# Fitting an antibody Fv to a RelE/ParE toxin

Charged and greasy side chains lie close together at this site, on helices and strands of a type II toxin-antitoxin system RelE/ParE family toxin from a Chloroflexota bacterium. A binder must cover the hydrophobic groups without stranding the polar ones away from water. All structures and binding effects here are computed predictions, and none has been measured.

Target sequence: MKPLIRFRVEARLDIQEAYDWYEERLQGIGDRFLAAVDQCIDRVAANPSGFPTVYADVRRALLQRFPYSVLYRVEGDFITVLGCFHGRRDPRTSEERR

Starting Fv: VH: QVQLQESGAEVMKPGASVKISCKATGYISIFSTIEWVKQRPGHGLEWIGEINLKRGRTYYNEKFKGKATFTADTSSNTAYMQLSSLTSEDSAVYYCARRELLNIYWGQGTTLTVSS VL: DIELTQSPATLSVTPGDSVSLSCRASQSVDKEFHWYQQKSHESPRLLIKYANILDSGIPSRFSGSGSGTDFTLSINSVETEDFGMYFCQQVYDVQMTFGGGTKLEIK

Computed backbone of the complex, before any changes:
Amino acid sequence: MKPLIRFRVEARLDIQEAYDWYEERLQGIGDRFLAAVDQCIDRVAANPSGFPTVYADVRRALLQRFPYSVLYRVEGDFITVLGCFHGRRDPRTSEERR
Amino acid sequence: QVQLQESGAEVMKPGASVKISCKATGYISIFSTIEWVKQRPGHGLEWIGEINLKRGRTYYNEKFKGKATFTADTSSNTAYMQLSSLTSEDSAVYYCARRELLNIYWGQGTTLTVSS
Amino acid sequence: DIELTQSPATLSVTPGDSVSLSCRASQSVDKEFHWYQQKSHESPRLLIKYANILDSGIPSRFSGSGSGTDFTLSINSVETEDFGMYFCQQVYDVQMTFGGGTKLEIK
């Protein structure tokens, strides 16, 4: 059975902010960014424990072709996405996402 | 508005089946989920269930298991809800709502009348 | 299922009044919670998403607060266009549910 994927509101806001930034640069890049998020979630769902932990039980999976990563936790039958951070973002900020 | 188009009103006889469509436009992501909602006068809004357009995963309200069946056609980005064994209790407006990352878009509603 | 209890069932006010509508969940739904407005013969309209985020195009006189089990929709200085039904929704559980609604009507 595939794990259920849910997104915290903070993660949804992270993704929306990135989407808007790319769309302001060129219409259509935001959709490519969402595709990269989708592909990343597919990889996480296929192998939830296959990505390195970065804090406590929080794991990080890098997006292909975009300088962002998905932060997530496995919670029972759920994979809970906690955030989507730009590669230069301060790691201490990610520790607030629990 | 431009995000969802539902099929038109239906008048059906008891015992028949009906299939209501909900066409989504624009980019389909892992967030793109079609929620189905029933509204009868005086009964408020009832969640029937949902289908994720990209992953195909369905969830049903237990009350509607056996009544409603969801499918989707990824080539046309159209979700379908089939209602079986129609009775007068199925007469209602049926909404589809498209849930995305932070936005929720509602269709115009499909009125179903089951006339005995 | 997580039950949502809206109160009051009906609220009669004069334009210009400020009002609060309540929705209580039978268990915590964190901030996975939305408010909708529905006028006669129209589709629901999203007002407040994730408890306190105003949807695009919604007037700033609307606001939402709460987390967990108790949620409030506030309308500062009700306008004539605000009369209608208001519904809450939780999206925390897979079995999503709506509240029974509050009718906001002119006094």

Numbering runs sequentially along each chain, not by an antibody scheme. Binder residues are marked VH or VL, and unmarked residues belong to the target. Each candidate is built on and compared with the reference, the best design so far.

## The Asp38 helix and its surroundings

Would VH Phe31Leu/Arg55Tyr with VL Ile53Glu boost affinity? No, predicted affinity goes down, and the starting design remains the reference. In CDR-H2, VH Arg55 forms salt bridges with Asp38 and Asp42, whereas tyrosine only touches and hydrogen-bonds to Asp42. VH Leu31 keeps the contact with Phe7 and adds Arg12, but VL Glu53 scarcely reaches Leu13, which isoleucine covers. VL Tyr50 also lets go of Arg12. Lost charge pairing and poorer hydrophobic cover may both contribute.

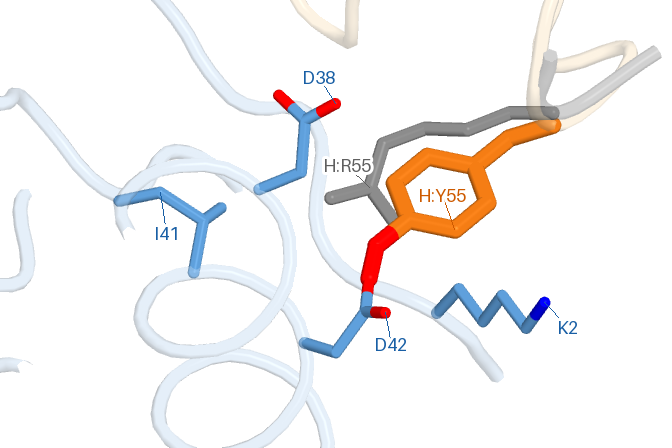
VH Arg55Tyr near Asp38, Ile41 and Asp42, with the old side chain gray, the new one orange and target residues blue. In every panel, a dashed line is a polar contact in that particular model; a bond that most other predictions lack is treated as absent in the text.

Is VH Ile30Val/Arg55Thr with VL Tyr50His better, worse or a tie? Worse, in the prediction. Each replacement is smaller and reaches less of the target. In CDR-H1, VH Ile30 lies against Phe7, Asp38 and Ile41, while valine retains only Asp38. VH Thr55 gives up the salt bridges, and VH Lys54 loses its own to Asp38. VL His50 keeps Val9 but loses Arg12.

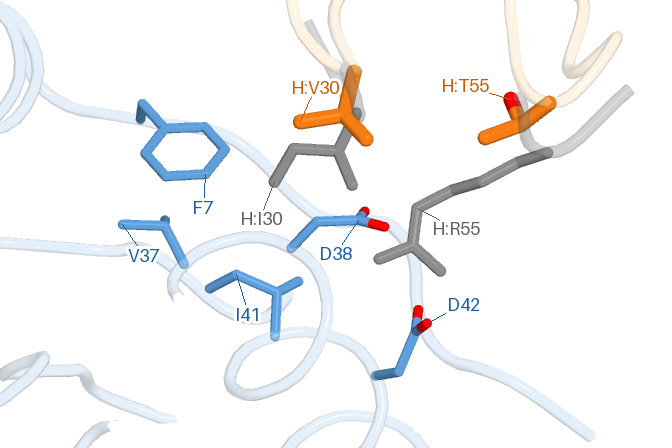
VH Ile30Val/Arg55Thr beside Phe7, Asp38, Ile41 and Asp42.

If VH Lys54Thr/Arg57Tyr and VL Ile53Glu were the only differences, would binding remain the same? Yes, it is predicted to stay about level, so the reference stands. VH Thr54 forfeits lysine's salt bridge to Asp38, and VL Glu53 again hardly meets Leu13. VH Tyr57 rests on Leu4 as arginine does. New contacts, from VH Tyr59 to Phe78 and VL Glu32 to Val9, may offset the losses.

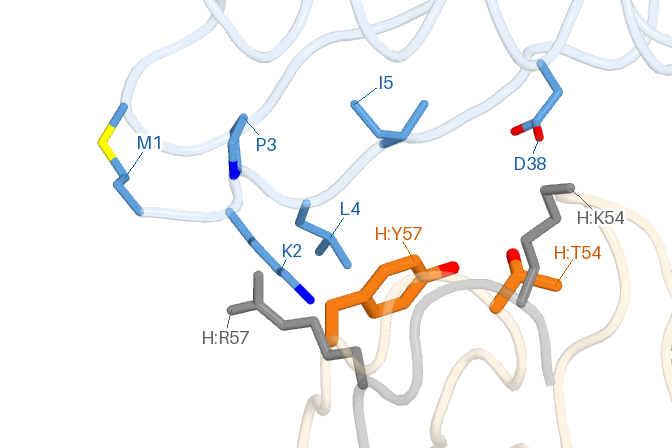
VH Lys54Thr/Arg57Tyr with Lys2, Leu4, Ile5 and Asp38.

Is it true that VH Tyr27Phe/Ile30Arg with VL Ile53Tyr raises affinity? False: computed affinity falls. VH Arg30 pairs with Asp38 and Asp42 but abandons Phe7 and Ile41. VH Phe27 keeps Asp31 and loses Leu34, while VL Tyr53 adds Val9 to Leu13. The Fv settles differently, pulling VH Arg57 and VH Tyr59 off Leu4. The new salt bridges apparently cannot repay the lost hydrophobic contact.

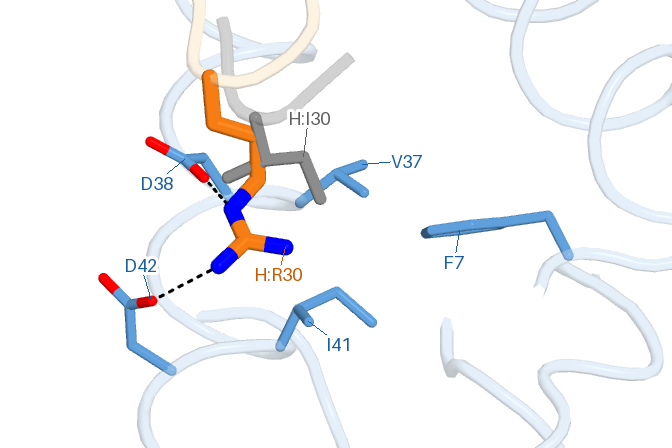
VH Ile30Arg among Phe7, Asp38, Ile41 and Asp42.

## CDR-H3 and the Gln16 helix

Which describes VH Leu101Ile/Leu102Thr: better, worse or a tie? Better, by prediction, and this candidate becomes the reference. VH Ile101 preserves leucine's contacts with Arg12, Ile15 and Gln16, including a backbone hydrogen bond to Arg12, and extends to Tyr19 and Leu34. VH Thr102 still touches Arg12, Leu13 and Gln16, but adds side-chain and backbone hydrogen bonds to Gln16. Broader hydrophobic cover next to a polar partner for the glutamine plausibly outweighs VL Tyr50's departure from Arg12.

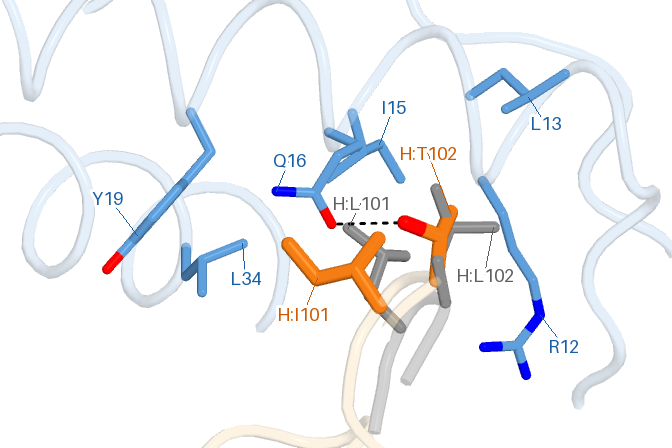
VH Leu101Ile/Leu102Thr against Arg12, Ile15, Gln16, Tyr19 and Leu34.

Would binding be unchanged by VH Tyr27Phe/Ile101Glu with VL Glu32Val? No, it is predicted to drop sharply. No reliable bound arrangement emerges, so the new contacts are unknown. In the reference, VH Tyr27 touches Asp31, Leu34 and Ala35, and VL Glu32 touches Val9. VH Glu101 is a reasonable suspect, since it would place a carboxylate where isoleucine meets Ile15, Tyr19 and Leu34.

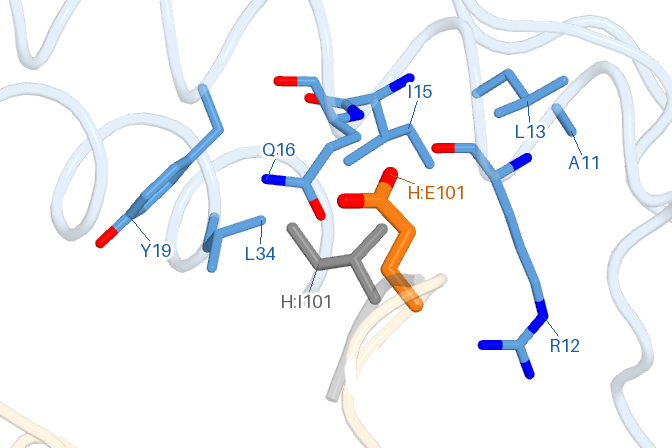
VH Ile101Glu, laid onto the reference pose, near Arg12, Ile15, Tyr19 and Leu34.

Does VH Thr102Asn/Asn103Thr strengthen binding? No, modelled affinity goes far down. VH Asn102 touches Tyr19 instead of Arg12, Leu13 and Gln16, and threonine's hydrogen bonds vanish. VH Thr103 loses even asparagine's faint contact with Gln16. The backbones of VH Glu100 and VH Ile101 also release Arg12. Polarity alone seems insufficient here, and threonine's branched shape may help position the loop.

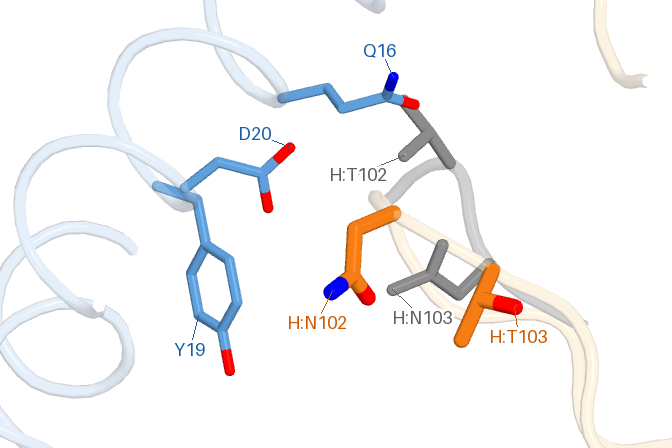
VH Thr102Asn/Asn103Thr near Gln16, Tyr19 and Asp20, with the old binder laid onto the new pose.

## CDR-H2 and the strand around Ile5

Where does VH Arg55Tyr/Arg57Ser/Arg99Leu fall: better, worse or a tie? It is predicted to be better and becomes the reference. VH Tyr55 replaces a salt bridge to Asp42 with a hydrogen bond, and VH Ser57 leaves Leu4. VH Leu99 has no lasting contact, but removes a positive charge from beside Arg12. VH Phe31 gains Leu34. Relief of repulsion is a likely benefit, though no mutation is isolated. VH Arg55Tyr has now appeared in both a loss and a gain, so its own effect is unresolved.

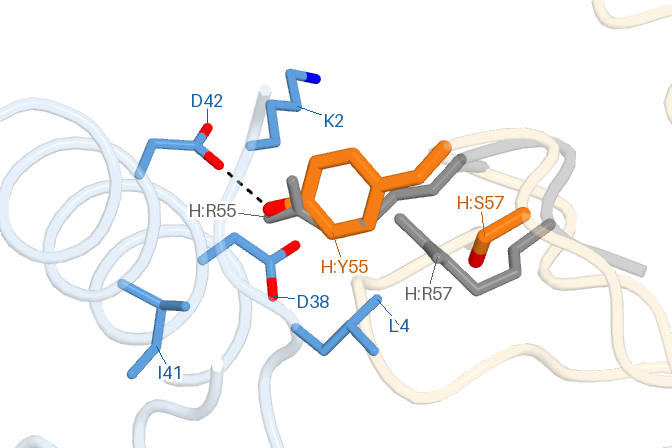
VH Arg55Tyr/Arg57Ser with Lys2, Leu4, Asp38 and Asp42.

With VH Tyr59Met/Thr102Leu as the only changes, would binding hold level? No, a large decrease is predicted. Neither tyrosine nor methionine at VH 59 holds a contact in this comparison. VH Leu102 touches the same residues as threonine but loses the hydrogen bonds to Gln16, and VH Ile101 slips off Tyr19. This supports a role for threonine, although an indirect effect of methionine remains possible.

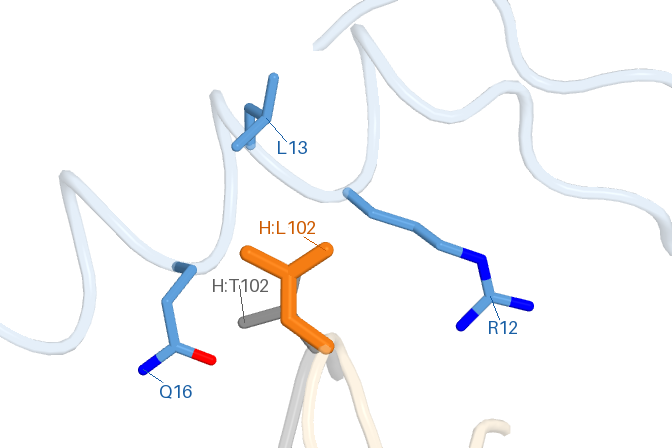
VH Thr102Leu beside Arg12, Leu13 and Gln16.

Would VH Ile30Ser/Asn52Tyr with VL Glu32Tyr boost affinity? Yes, predicted affinity goes up, and all three mutations carry into the new reference. VH Ser30 gives up Phe7 but keeps Ile41 and the backbone hydrogen bond to Asp38, adding another through its hydroxyl. Where asparagine has no stable partner, VH Tyr52 lies along Arg6 and hydrogen-bonds to the Phe7 backbone. VL Tyr32 extends from Val9 to Glu10 and Leu13, removing an acid from near Glu10.

The Fv also reseats: VH Phe31 gains Val37 and a backbone hydrogen bond to Arg12, while VH Tyr27 leaves Asp31, Leu34 and Ala35. The gain probably reflects this combined fit.

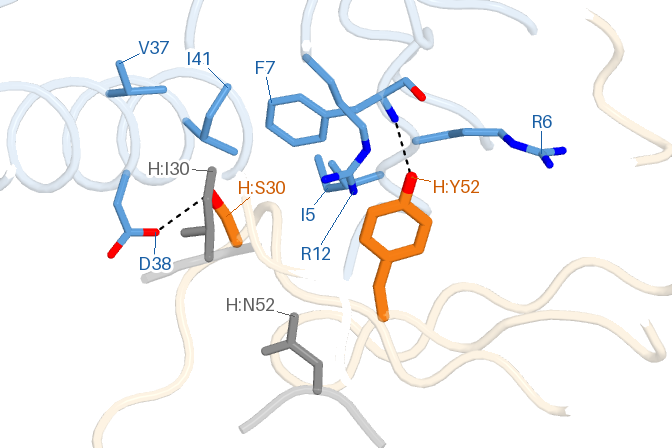
VH Ile30Ser/Asn52Tyr with Arg6, Phe7, Asp38 and Ile41.

Should VH Tyr27Pro/Tyr52Asp/Tyr59Pro be tagged better, worse or a tie? Far worse, according to the prediction. In the reference, VH Tyr27 hydrogen-bonds to Asp38 and VH Tyr59 touches Arg6 and Phe78, and the prolines do neither. VH Asp52 merely grazes Ile5, losing Arg6 and the Phe7 backbone despite a charge that might attract arginine. VH Ser30 loses its backbone bond to Asp38 too. Missing aromatic surface and proline's backbone constraints could both matter.

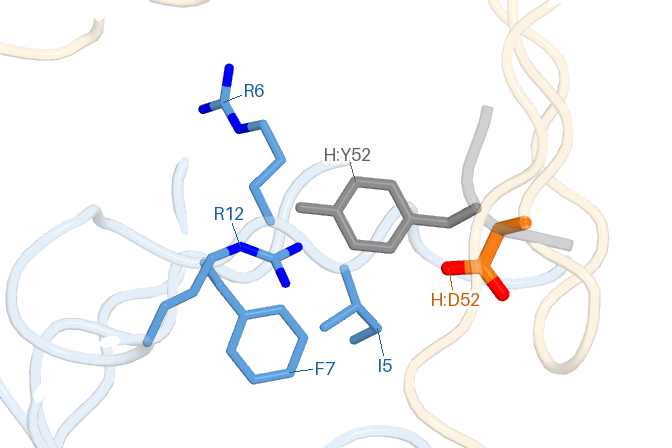
VH Tyr52Asp near Ile5, Arg6 and Phe7.

Would binding stay the same with VH Lys54Tyr/Ser57Leu and VL Val91Gln? No, it is expected to fall steeply, and no dependable complex is obtained. In the reference, VH Lys54 pairs with Asp38 and Asp42 and makes a backbone hydrogen bond to Lys2. VH Ser57 now touches Leu4 and bonds to the Ile5 backbone, while VL Val91 meets Val9. The mutations remove a charge, a hydroxyl and a small hydrophobic group from suitable surroundings, but their shares cannot be separated.

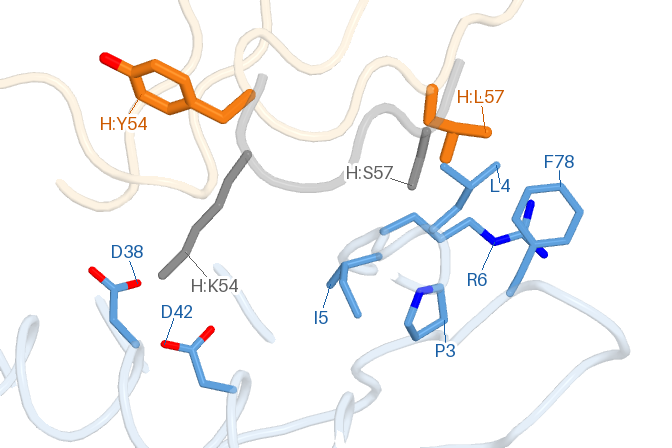
VH Lys54Tyr/Ser57Leu around Leu4, Ile5, Asp38 and Asp42.

## Across the helices and the strand

Is it true that VH Ser30Ile/Leu99Pro with VL Lys49Leu improves affinity? False: predicted affinity is much lower, with no trustworthy placement of the Fv. VH Ile30 lacks the hydroxyl that bonds to Asp38, and VL Leu49 cannot replace the framework lysine's hydrogen bond to Gln16. VH Leu99 only skims Arg12, but proline could distort CDR-H3. Earlier references accommodate VH Ile30, so the reversion need not be the cause.

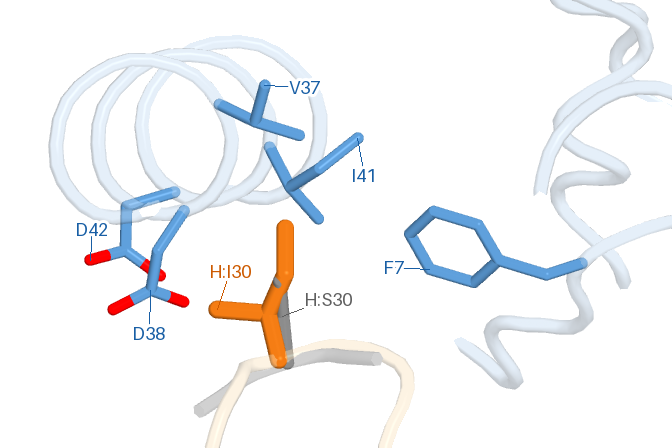
VH Ser30Ile, laid onto the reference pose, near Phe7, Asp38 and Ile41.

Is VH Ile101Phe with VL Tyr32Asp better, worse or a tie? It is computed to be far worse. VH Phe101 keeps Ile15, Gln16 and Leu34 but trades Arg12 for Tyr19. VL Asp32 retains Val9 and gains a salt bridge to Arg8, yet loses Leu13 and brings a negative charge near Glu10. That repulsion may contribute, as may a ring too bulky for isoleucine's place.

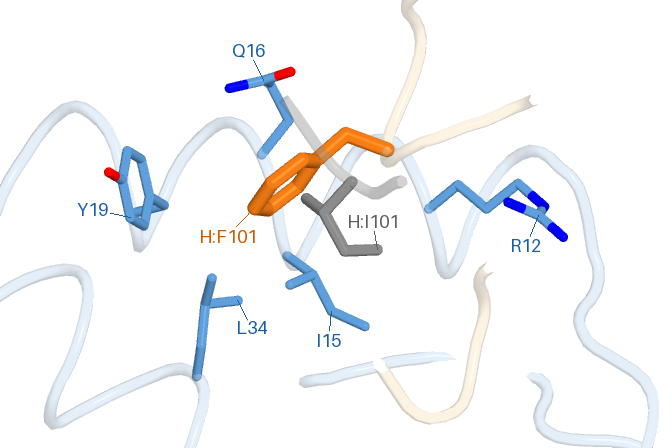
VH Ile101Phe among Arg12, Ile15, Gln16, Tyr19 and Leu34.

If only VH Tyr27Ile/Ser30Phe/Ser57Arg were changed, would binding be preserved? No, modelled binding weakens greatly. VH Phe30 adds Ile5 and Phe7, but its side chain cannot hydrogen-bond to Asp38. VH Ile27 likewise gives up Asp38, touching Asp31 instead. VH Arg57 loses the Ile5 backbone and only brushes Lys2 and Leu4. The Fv moves, and VH Phe31 loses Arg12 and Val37. Extra bulk seems a poor exchange for these hydroxyls.

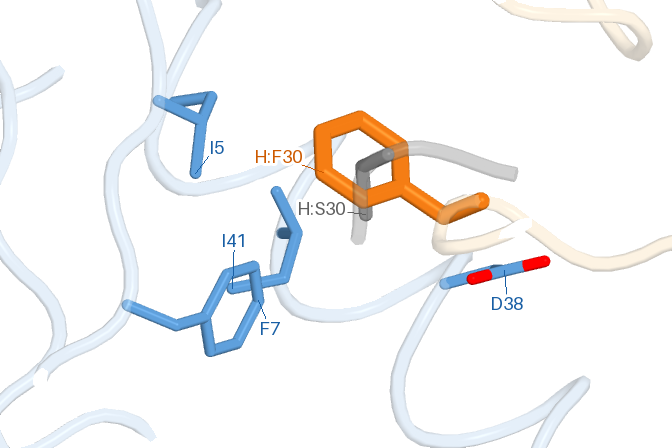
VH Ser30Phe with Ile5, Phe7, Asp38 and Ile41.

Does restoring two starting residues, VH Ser57Arg/Thr102Leu, boost affinity? No, predicted affinity falls a long way. VH Arg57 keeps Leu4 but loses serine's bond to the Ile5 backbone. VH Leu102 keeps Gln16 but loses threonine's contact with Tyr19. As the binder repositions, VH Phe31 exchanges Arg12 and Leu34 for Ile5 and Ile41. The smaller residues appear to suit the reference's seating.

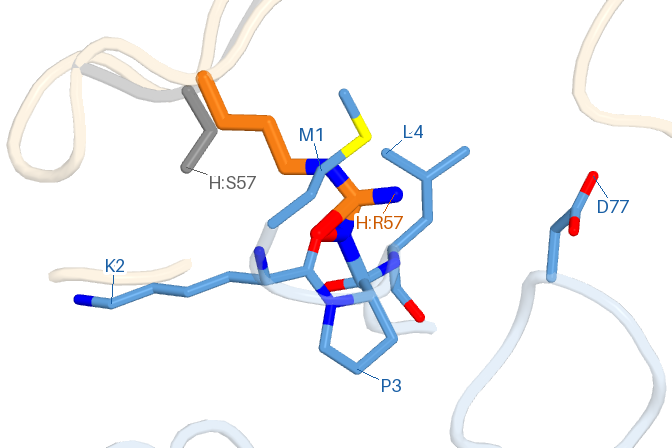
VH Ser57Arg near Lys2, Pro3 and Leu4, with the old binder laid onto the new pose.

## What this target wants from a binder

The best design carries VH Ile30Ser/Asn52Tyr/Arg55Tyr/Arg57Ser/Arg99Leu/Leu101Ile/Leu102Thr and VL Glu32Tyr. It is predicted to bind far better than the start, with a confidently modelled interface.

Final Fv: VH: QVQLQESGAEVMKPGASVKISCKATGYISSFSTIEWVKQRPGHGLEWIGEIYLKYGSTYYNEKFKGKATFTADTSSNTAYMQLSSLTSEDSAVYYCARLEITNIYWGQGTTLTVSS VL: DIELTQSPATLSVTPGDSVSLSCRASQSVDKYFHWYQQKSHESPRLLIKYANILDSGIPSRFSGSGSGTDFTLSINSVETEDFGMYFCQQVYDVQMTFGGGTKLEIK

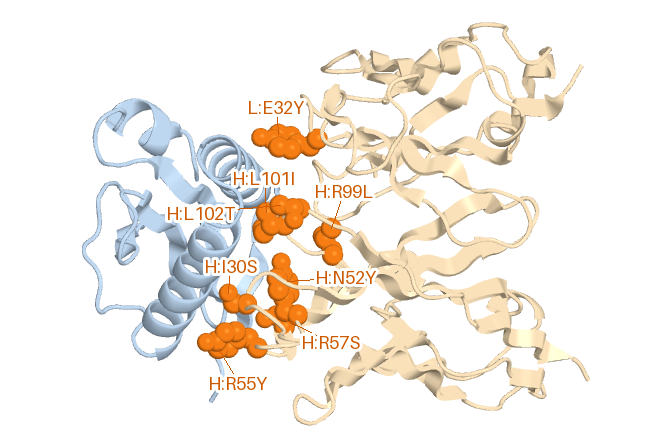
The final complex, with the target pale blue, the binder pale orange and side chains that differ from the start as orange spheres.

Because the mutations come in groups, preferences at single positions are inferences. Around Asp38 and Asp42, the predictions favor hydrogen-bond donors: VH Tyr27, Ser30 and Tyr55, with VH Lys54 supplying a positive charge. VH Phe31 covers the neighboring Phe7, Leu34 and Val37. Along the strand, they favor aromatic VH Tyr52 and Tyr59 against Arg6, and a small hydroxyl at VH 57 for the Ile5 backbone.

On the Gln16 helix, they favor branched, hydrophobic VH Ile101 beside compact, polar VH Thr102, with VL Lys49 bonding to Gln16. VL Tyr32, Tyr50 and Val91 together cover Val9 and Leu13.

The predictions argue against positive charge at VH 99 near Arg12, acid at VL 32 near Glu10, and charge or extra bulk at VH 101. They also disfavor prolines at the loop positions tried, large residues at VH 30 and 57 in the final arrangement, and salt bridges gained at the expense of hydrophobic cover.